Recognition of gamma-glutamylcyclotransferase by a helical minibinder

A surface that mixes charged side chains, aromatic rings and exposed backbone poses a chemical problem: a binder must cover the nonpolar patches while compensating polar groups for the water they lose. Gamma-glutamylcyclotransferase presents such a surface to a 67-residue minibinder with two helices joined by a loop. All structures and effects described here are model predictions, plausible but untested by experiment.

Target sequence: MNQQIHHLFVYGSLLSGLQHPAYAYVSRHFTLVSPATTPGNIYDMGEYPGAVPGHPPALIHGELYKVNHADEFSFAIKQLDDYEGFLVEPGEVPLFRREPVDVNHNNAITTAWIYWYNRAVAGCTLIPNGDALTYWKQKG

Starting binder: EEESDFDRRRRRRHRDELRYLEMSIELIPLFLEYLKDKGYENGERAQYYRRRYRRLKEEREELLAEQ

Folding the sequences together gives this model.
């Protein structure tokens, strides 16, 4: 695991346009770098979108963030780990899992953390064009 | 006499953990209210937050007892 990854890629409930209360926390500790993409598919899980890894041409459209202060990264990301359901008791299955991924932004590639949905997506609606922001606003 | 590097790092980790626990305990009720307002008070995320909230409060008590 590369301990120097201080970027975060979000594609779902933490997007700036979706007004989740946890976004205020993201914006406090992280600064938006740019829109970005990474291969994968996003599904409508009912109460939130959830993405799974994939291959081109399937792209997830989201936002790339960088932590404001590198020495605060461990604190800041642990709060998001709680929000995403990654920190679980022994024997429990995480809701999301955090992994590094390469994202494309402004003709560059940056390695960032992503939260992949860690449970089954069978039977869930595929969110078109990997664009959870547009989908969720229309759903709502 | 002098505080070792080990002791300094241990105290920083203790303070950082307490800061984390206290912030999370404050935030989770807000997330639960948000989910209730959206009709998901019995969904997977709300269930996770209730278990996490209970565990975080236990961890805070354990950490405070170490002093």
């Amino acid at each position: 695991m590369n301990q120097q990854i201080h970027h975060l890629f979000v594609y779902g409930s933490l997007l700036s346009g979706l007004q989740h209360p946890a976004y205020a926390y993201v914006s406090r500790h992280f600064t938006l770098v740019s829109p970005a993409t990474t291969p994968g598919n996003i599904y409508d899980m009912g109460e939130y979108p959830g993405a799974v890894p994939g291959h081109p041409p399937a792209l997830i459209h989201g936002e790339l963030y960088k932590v404001n202060h590198a020495d605060e990264f461990s604190f800041a990301i642990k709060q998001l780990d709680d929000y995403e359901g990654f920190l679980v008791e022994p024997g429990e299955v995480p809701l999301f899992r955090r992994e590094p991924v390469d994202v494309n932004h402004n003709n560059a590639i940056t390695t960032a953390w992503i939260y992949w949905y860690n449970r089954a997506v069978a039977g869930c609606t595929l969110i078109p064009n990997g664009d959870a922001l547009t989908y969720w606003k229309q759903k709502g | 006499e002098e505080e070792s590097d080990f002791d300094r790092r241990r105290r920083r980790r203790h303070r950082d953990e307490l800061r984390y626990l206290e912030m999370s305990i404050e935030l989770i009720p807000l997330f639960l209210e948000y989910l209730k307002d959206k009709g998901y008070e019995n969904g997977e995320r709300a269930q996770y937050y209730r278990r996490r909230y209970r565990r975080l409060k236990e961890e805070r008590e354990e950490l405070l007892a170490e002093q």

Each variant is compared with the parent sequence, meaning the best design so far. Mutations always refer to the binder.

Y40F alters the binder's loop, where Tyr40 rests against the target's Gly46 and Glu47 and hydrogen-bonds to the Gly46 backbone. The prediction is no real difference in affinity, and the parent stays. Phenylalanine keeps the ring contacts without the bond, suggesting that the hydroxyl adds little.

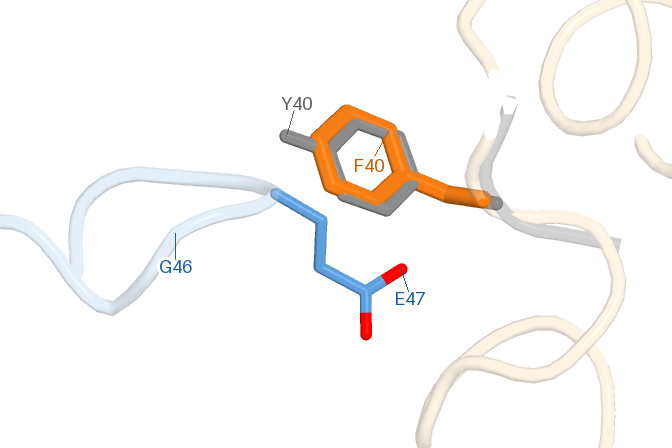
Y40F beside the target's Gly46 and Glu47, with the old side chain gray, the new one orange and target residues blue. Each close-up shows one of several predicted models, with close polar atoms joined by dashes; only those that persist from model to model count as bonds in the text.

L56H replaces a leucine in the second helix that only grazes the target's Asp82. Introduced into this binder, it is a predicted improvement and is carried forward. His56 hydrogen-bonds to Asp82, as the binder's Tyr48 now does too. A polar ring probably suits the carboxylate better than a hydrocarbon can.

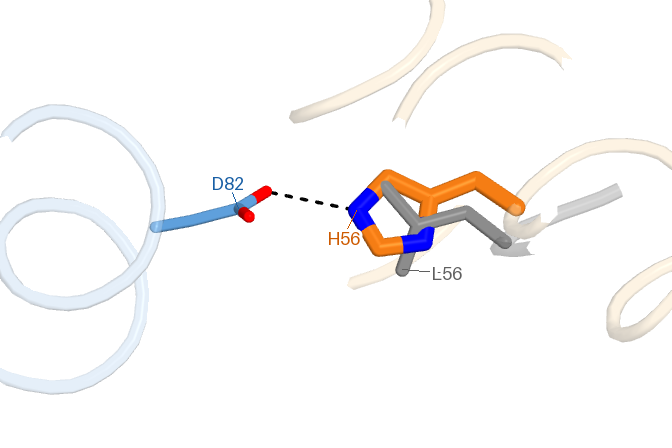
L56H beside the target's Asp82.

R45A truncates a second-helix arginine that lies against the target's Tyr48 and Leu95, hydrogen-bonds to its Tyr83 backbone and forms a salt bridge with its Glu84. The variant is modelled to bind as well as the parent, which is retained. Ala45 has only a backbone hydrogen bond to the target's Glu47. New packing along the first helix may offset the losses.

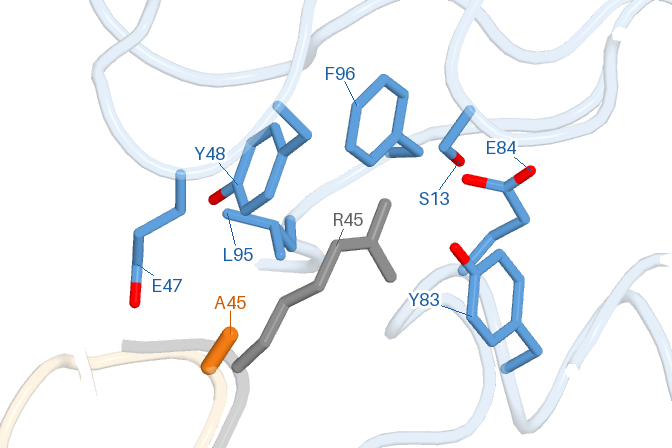
R45A with the target's Glu47, Tyr48, Tyr83, Glu84 and Leu95.

Y34M changes a first-helix tyrosine that covers the target's His20 and Pro21. The variant is predicted to bind more weakly than the parent, and it is set aside. Methionine reaches the same residues, so the contacts alone do not explain the loss. A flat, rigid ring may fit these cyclic side chains better than a flexible chain.

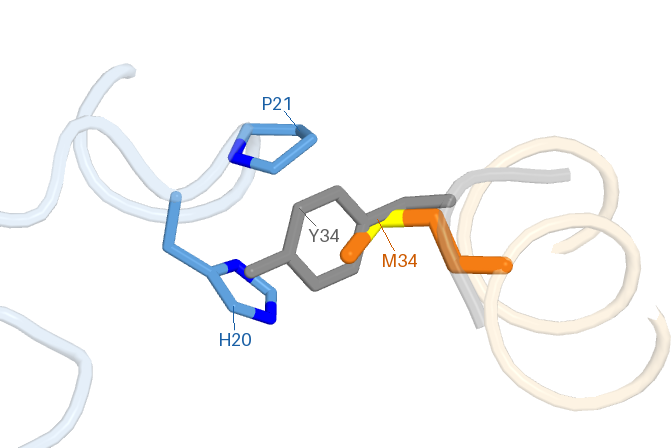
Y34M beside the target's His20 and Pro21.

R45E reverses the charge of the arginine paired with the target's Glu84. The computed result is a large loss of affinity, and the parent stands. The model finds no reliable bound arrangement. Since alanine is tolerated, the probable cause is repulsion from the target's Glu47 and Glu84, more than the absence of arginine.

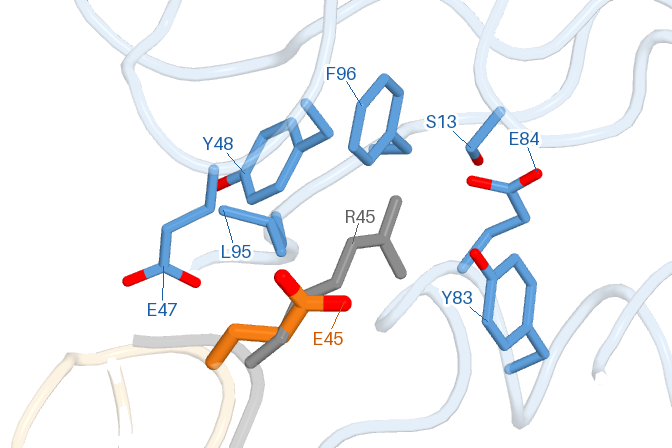
R45E with the target's Glu47, Tyr48, Tyr83, Glu84 and Leu95.

F31I replaces a first-helix phenylalanine that contacts the target's Pro21, Ala22 and Tyr83. In this binder it is computed to improve binding, and it joins the parent sequence. Ile31 keeps Ala22 and Tyr83 and exchanges Pro21 for Tyr25, while the binder's Met23 gains the target's Arg28 and His29. The smaller, branched side chain may let the helix settle differently.

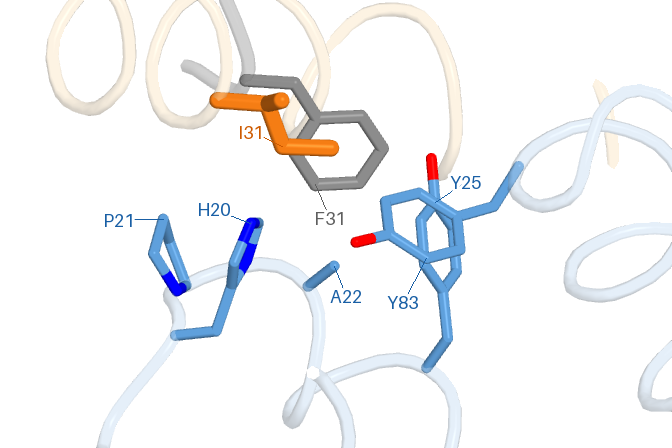
F31I with the target's Pro21, Ala22, Tyr25 and Tyr83.

M23D+S24G changes neighbors in the first helix. Met23 lies against the target's Tyr25, Arg28, His29 and Gln79, while Ser24 only brushes Tyr25, Gln79 and Asp82. The variant is a better predicted binder and becomes the parent. Asp23 forms a salt bridge with Arg28 and a hydrogen bond with Gln79, and Gly24 stays marginally in touch with Tyr25, although the binder's His56 loses its bond to Asp82. Charge pairing and reduced bulk could both contribute.

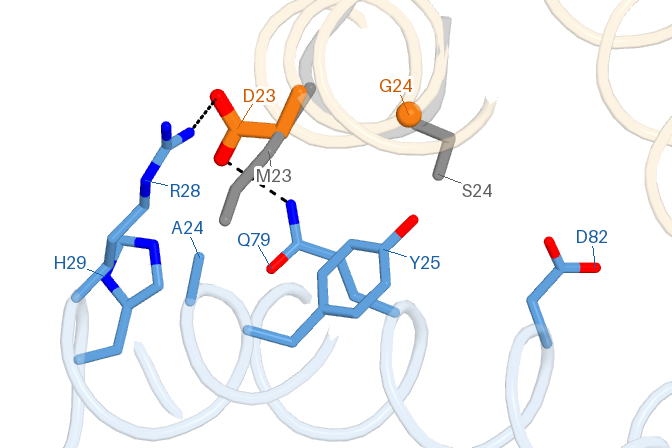
M23D+S24G with the target's Tyr25, Arg28, His29 and Gln79.

Y40F is tried in this new parent, where Tyr40 bonds to the target's Gly46 backbone and leans on Glu47. Binding is expected to be on par, so tyrosine stays. Phe40 retains the Glu47 contact, and the hydroxyl again appears dispensable.

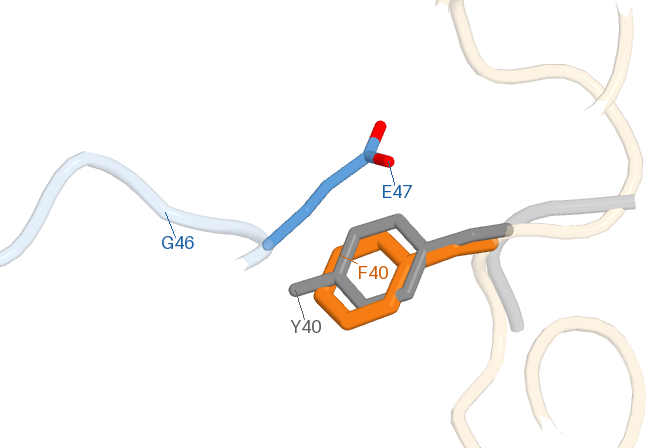
Y40F beside the target's Gly46 and Glu47.

G24A adds a methyl group where the binder's Gly24 skims the target's Tyr25. This is predicted to cost affinity, and glycine is kept. Ala24 makes equally little contact, but the binder's Asp23 loses packing against the target's Gln79 and other contacts shift. Alanine normally favors a helix, so the loss may reflect a need for close approach here.

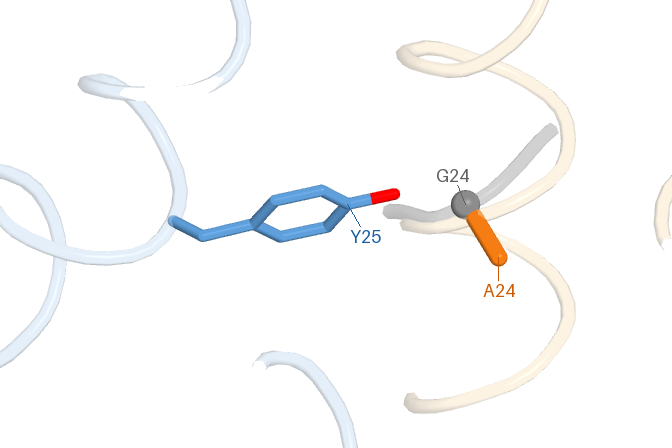
G24A beside the target's Tyr25.

D16E+L35A+Y48L spans both helices. Asp16 touches the target's Phe75, Leu35 has no persistent partner, and the binder's Tyr48 hydrogen-bonds to the side chain and backbone of the target's Asp82 while lying against Gly85. Together the mutations are a large predicted setback and are discarded. Glu16 and Ala35 make no lasting contact, and Leu48 scarcely reaches Gly85. Losing the hydrogen bonds at position 48 is a plausible cause, though the other mutations may share the blame.

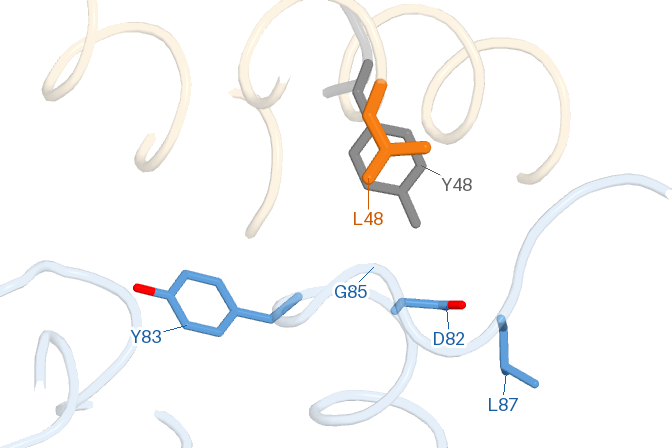
Y48L with the target's Asp82, Tyr83, Gly85 and Leu87.

R45N+Y48R+Y49H remodels the second helix. Arg45 contacts the target's Glu47, Tyr48 and Leu95, the binder's Tyr48 engages Asp82 and Gly85, and Tyr49 lies against Tyr83, whose backbone bonds to both Arg45 and Tyr49. The variant is modelled as a better binder, and all three mutations are carried forward. Asn45 hydrogen-bonds to Glu47, Arg48 bonds to the backbone of Asp82 and Tyr83, and His49 keeps the Tyr83 packing. These hydrogen-bond donors seem to suit an oxygen-rich patch, but their separate contributions are unknown.

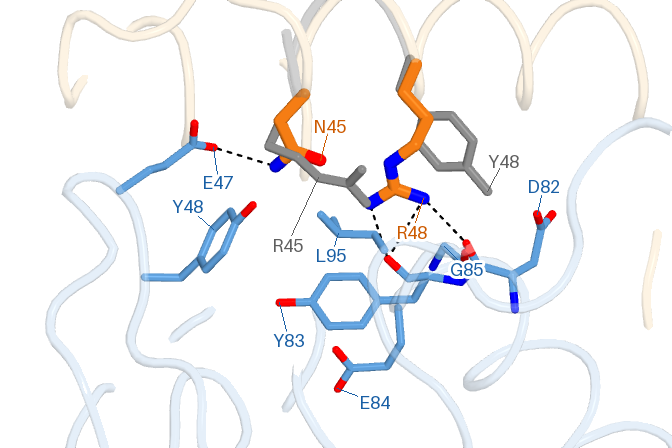
R45N+Y48R with the target's Glu47, Tyr48, Asp82, Tyr83 and Gly85.

R19Q+R52K+H56F alters Arg19, which rests on the target's Phe75, Arg52, which bonds to Gln79 and pairs with Asp82, and His56, again bonded to Asp82. Weaker binding is expected, and the parent is unchanged. Gln19 still meets Phe75, and Lys52 keeps the salt bridge but trades Gln79 for the target's Leu87 backbone. Phe56 touches Asp82 without bonding. Poorer polar pairing here may explain the loss, though no mutation is isolated.

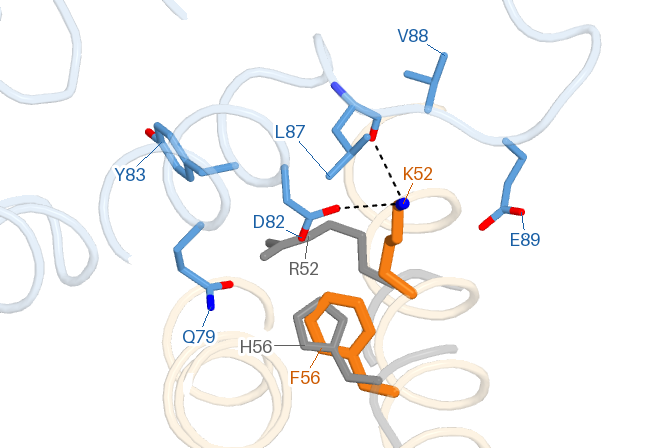
R52K+H56F with the target's Gln79, Asp82 and Leu87.

D16S+D23M+R48Y replaces Asp16, now bonded to the target's Ser74 and touching Phe75, Asp23, now bonded to Tyr25, and Arg48, bonded to the Asp82 and Tyr83 backbone. The model points to a loss in affinity, so none is kept. Ser16 hardly reaches Phe75, Met23 lies against Tyr25, Arg28 and Gln79, and the binder's Tyr48 touches Gly85 and bonds only to the Asp82 backbone. The added packing apparently fails to repay the lost hydrogen bonds.

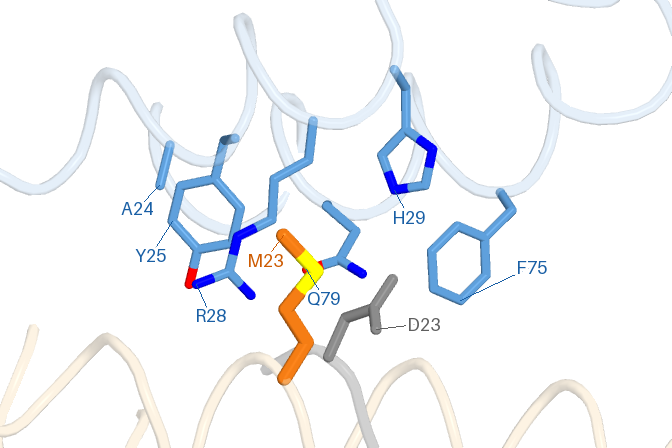
D23M with the target's Tyr25, Arg28 and Gln79.

Y40F returns in the present parent, with Tyr40 still engaging the target's Gly46 backbone and Glu47. It is a neutral change for predicted binding and is not adopted. Phe40 holds the Glu47 contact, suggesting that either ring serves.

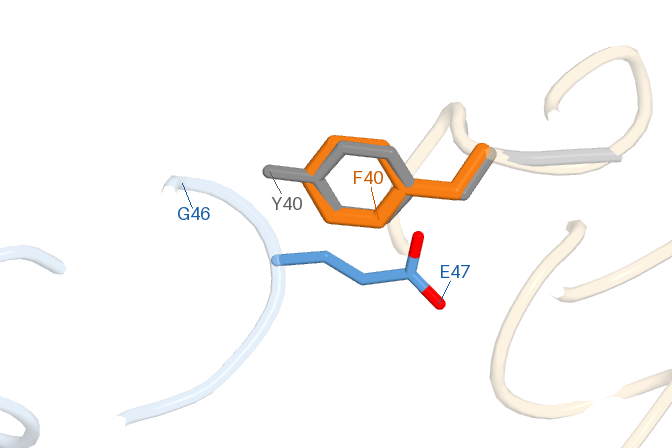
Y40F beside the target's Gly46 and Glu47.

R19M+N45V puts nonpolar residues in place of Arg19, against the target's Phe75, and Asn45, hydrogen-bonded to Glu47. The variant is a poorer predicted binder and is dropped. Met19 keeps Phe75, while Val45 touches the target's Glu47 and Tyr48 without bonding. The binder's Asp16 and Asp23 also lose hydrogen bonds. Since alanine was tolerated at position 45 in an earlier parent, valine's branched shape or the change at 19 may matter as much as polarity.

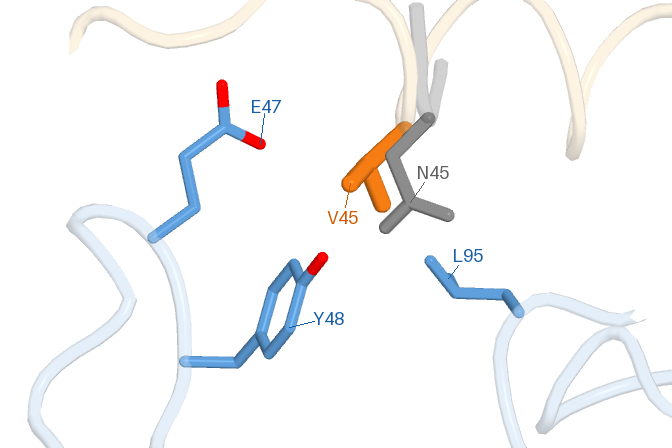
N45V with the target's Glu47, Tyr48 and Leu95.

D16N removes the charge from a residue that bonds to the target's Ser74 and touches Phe75. The variant is expected to bind on par with the parent, which remains. Asn16 preserves both interactions, so shape and hydrogen bonding seem more relevant than charge.

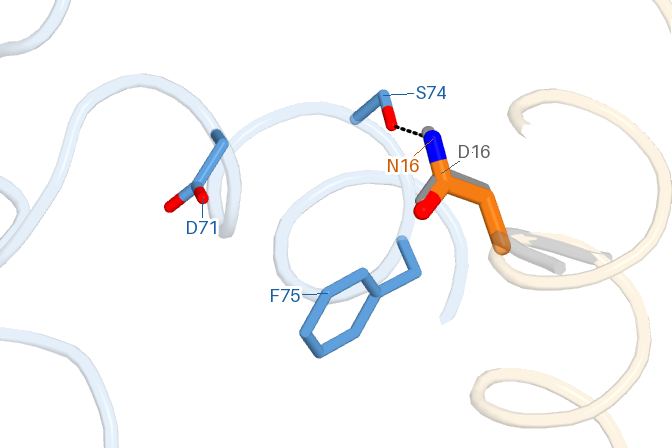
D16N with the target's Asp71, Ser74 and Phe75.

R12K shortens a first-helix side chain that lies against the target's Asp71. There is no real difference in computed affinity, and arginine stays. Lys12 only skirts Asp71 and Ser74, which suggests that this contact is peripheral.

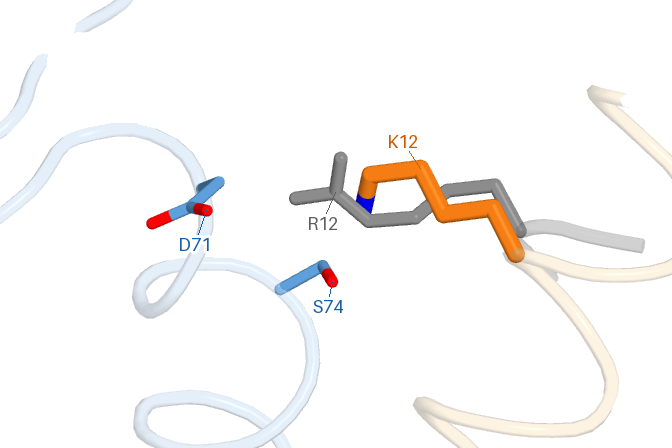
R12K beside the target's Asp71 and Ser74.

The best design combines M23D+S24G+F31I+R45N+Y48R+Y49H+L56H. It is predicted to bind far better than the starting binder, with a confidently modelled interface.

Final binder: EEESDFDRRRRRRHRDELRYLEDGIELIPLILEYLKDKGYENGENAQRHRRRYRRHKEEREELLAEQ

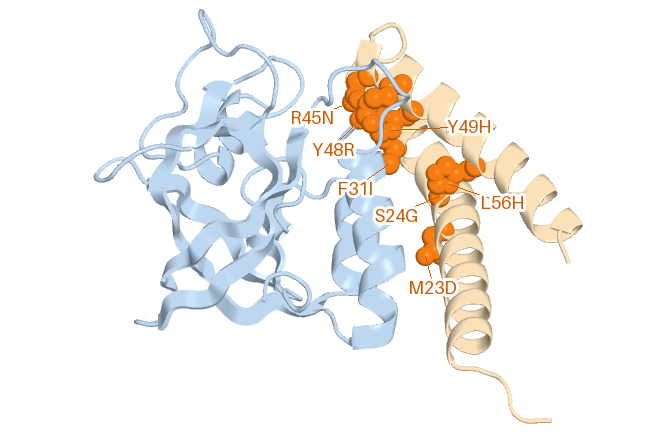
The final complex, with the target pale blue, the binder pale orange and side chains that differ from the start as orange spheres.

The predictions favor a binder that surrounds the target's Asp82 and the adjoining backbone with hydrogen-bond donors, here Tyr20, Arg48, Arg52 and His56. Salt bridges from the binder's Glu17, Glu26, Glu44 and Arg55, all untested by mutation, reach the target's Lys78, Arg28, Arg119 and Asp82 with Glu89, respectively. The target's His20, Pro21 and Tyr83 are best served by a ring at binder position 34 and a compact hydrophobe at 31, with His49 also against Tyr83. Near the target's Tyr25, the model prefers glycine at 24, accompanied by aspartate at 23. Asparagine at 45 suits the target's Glu47, while positions 12, 16 and 40 tolerate conservative exchanges.

The clearest thing to avoid is negative charge at position 45, followed by methionine at 34 and added bulk at 24. Nonpolar replacements for the donors at 48 and 56 also appear disfavored, although that evidence comes only from combined mutations.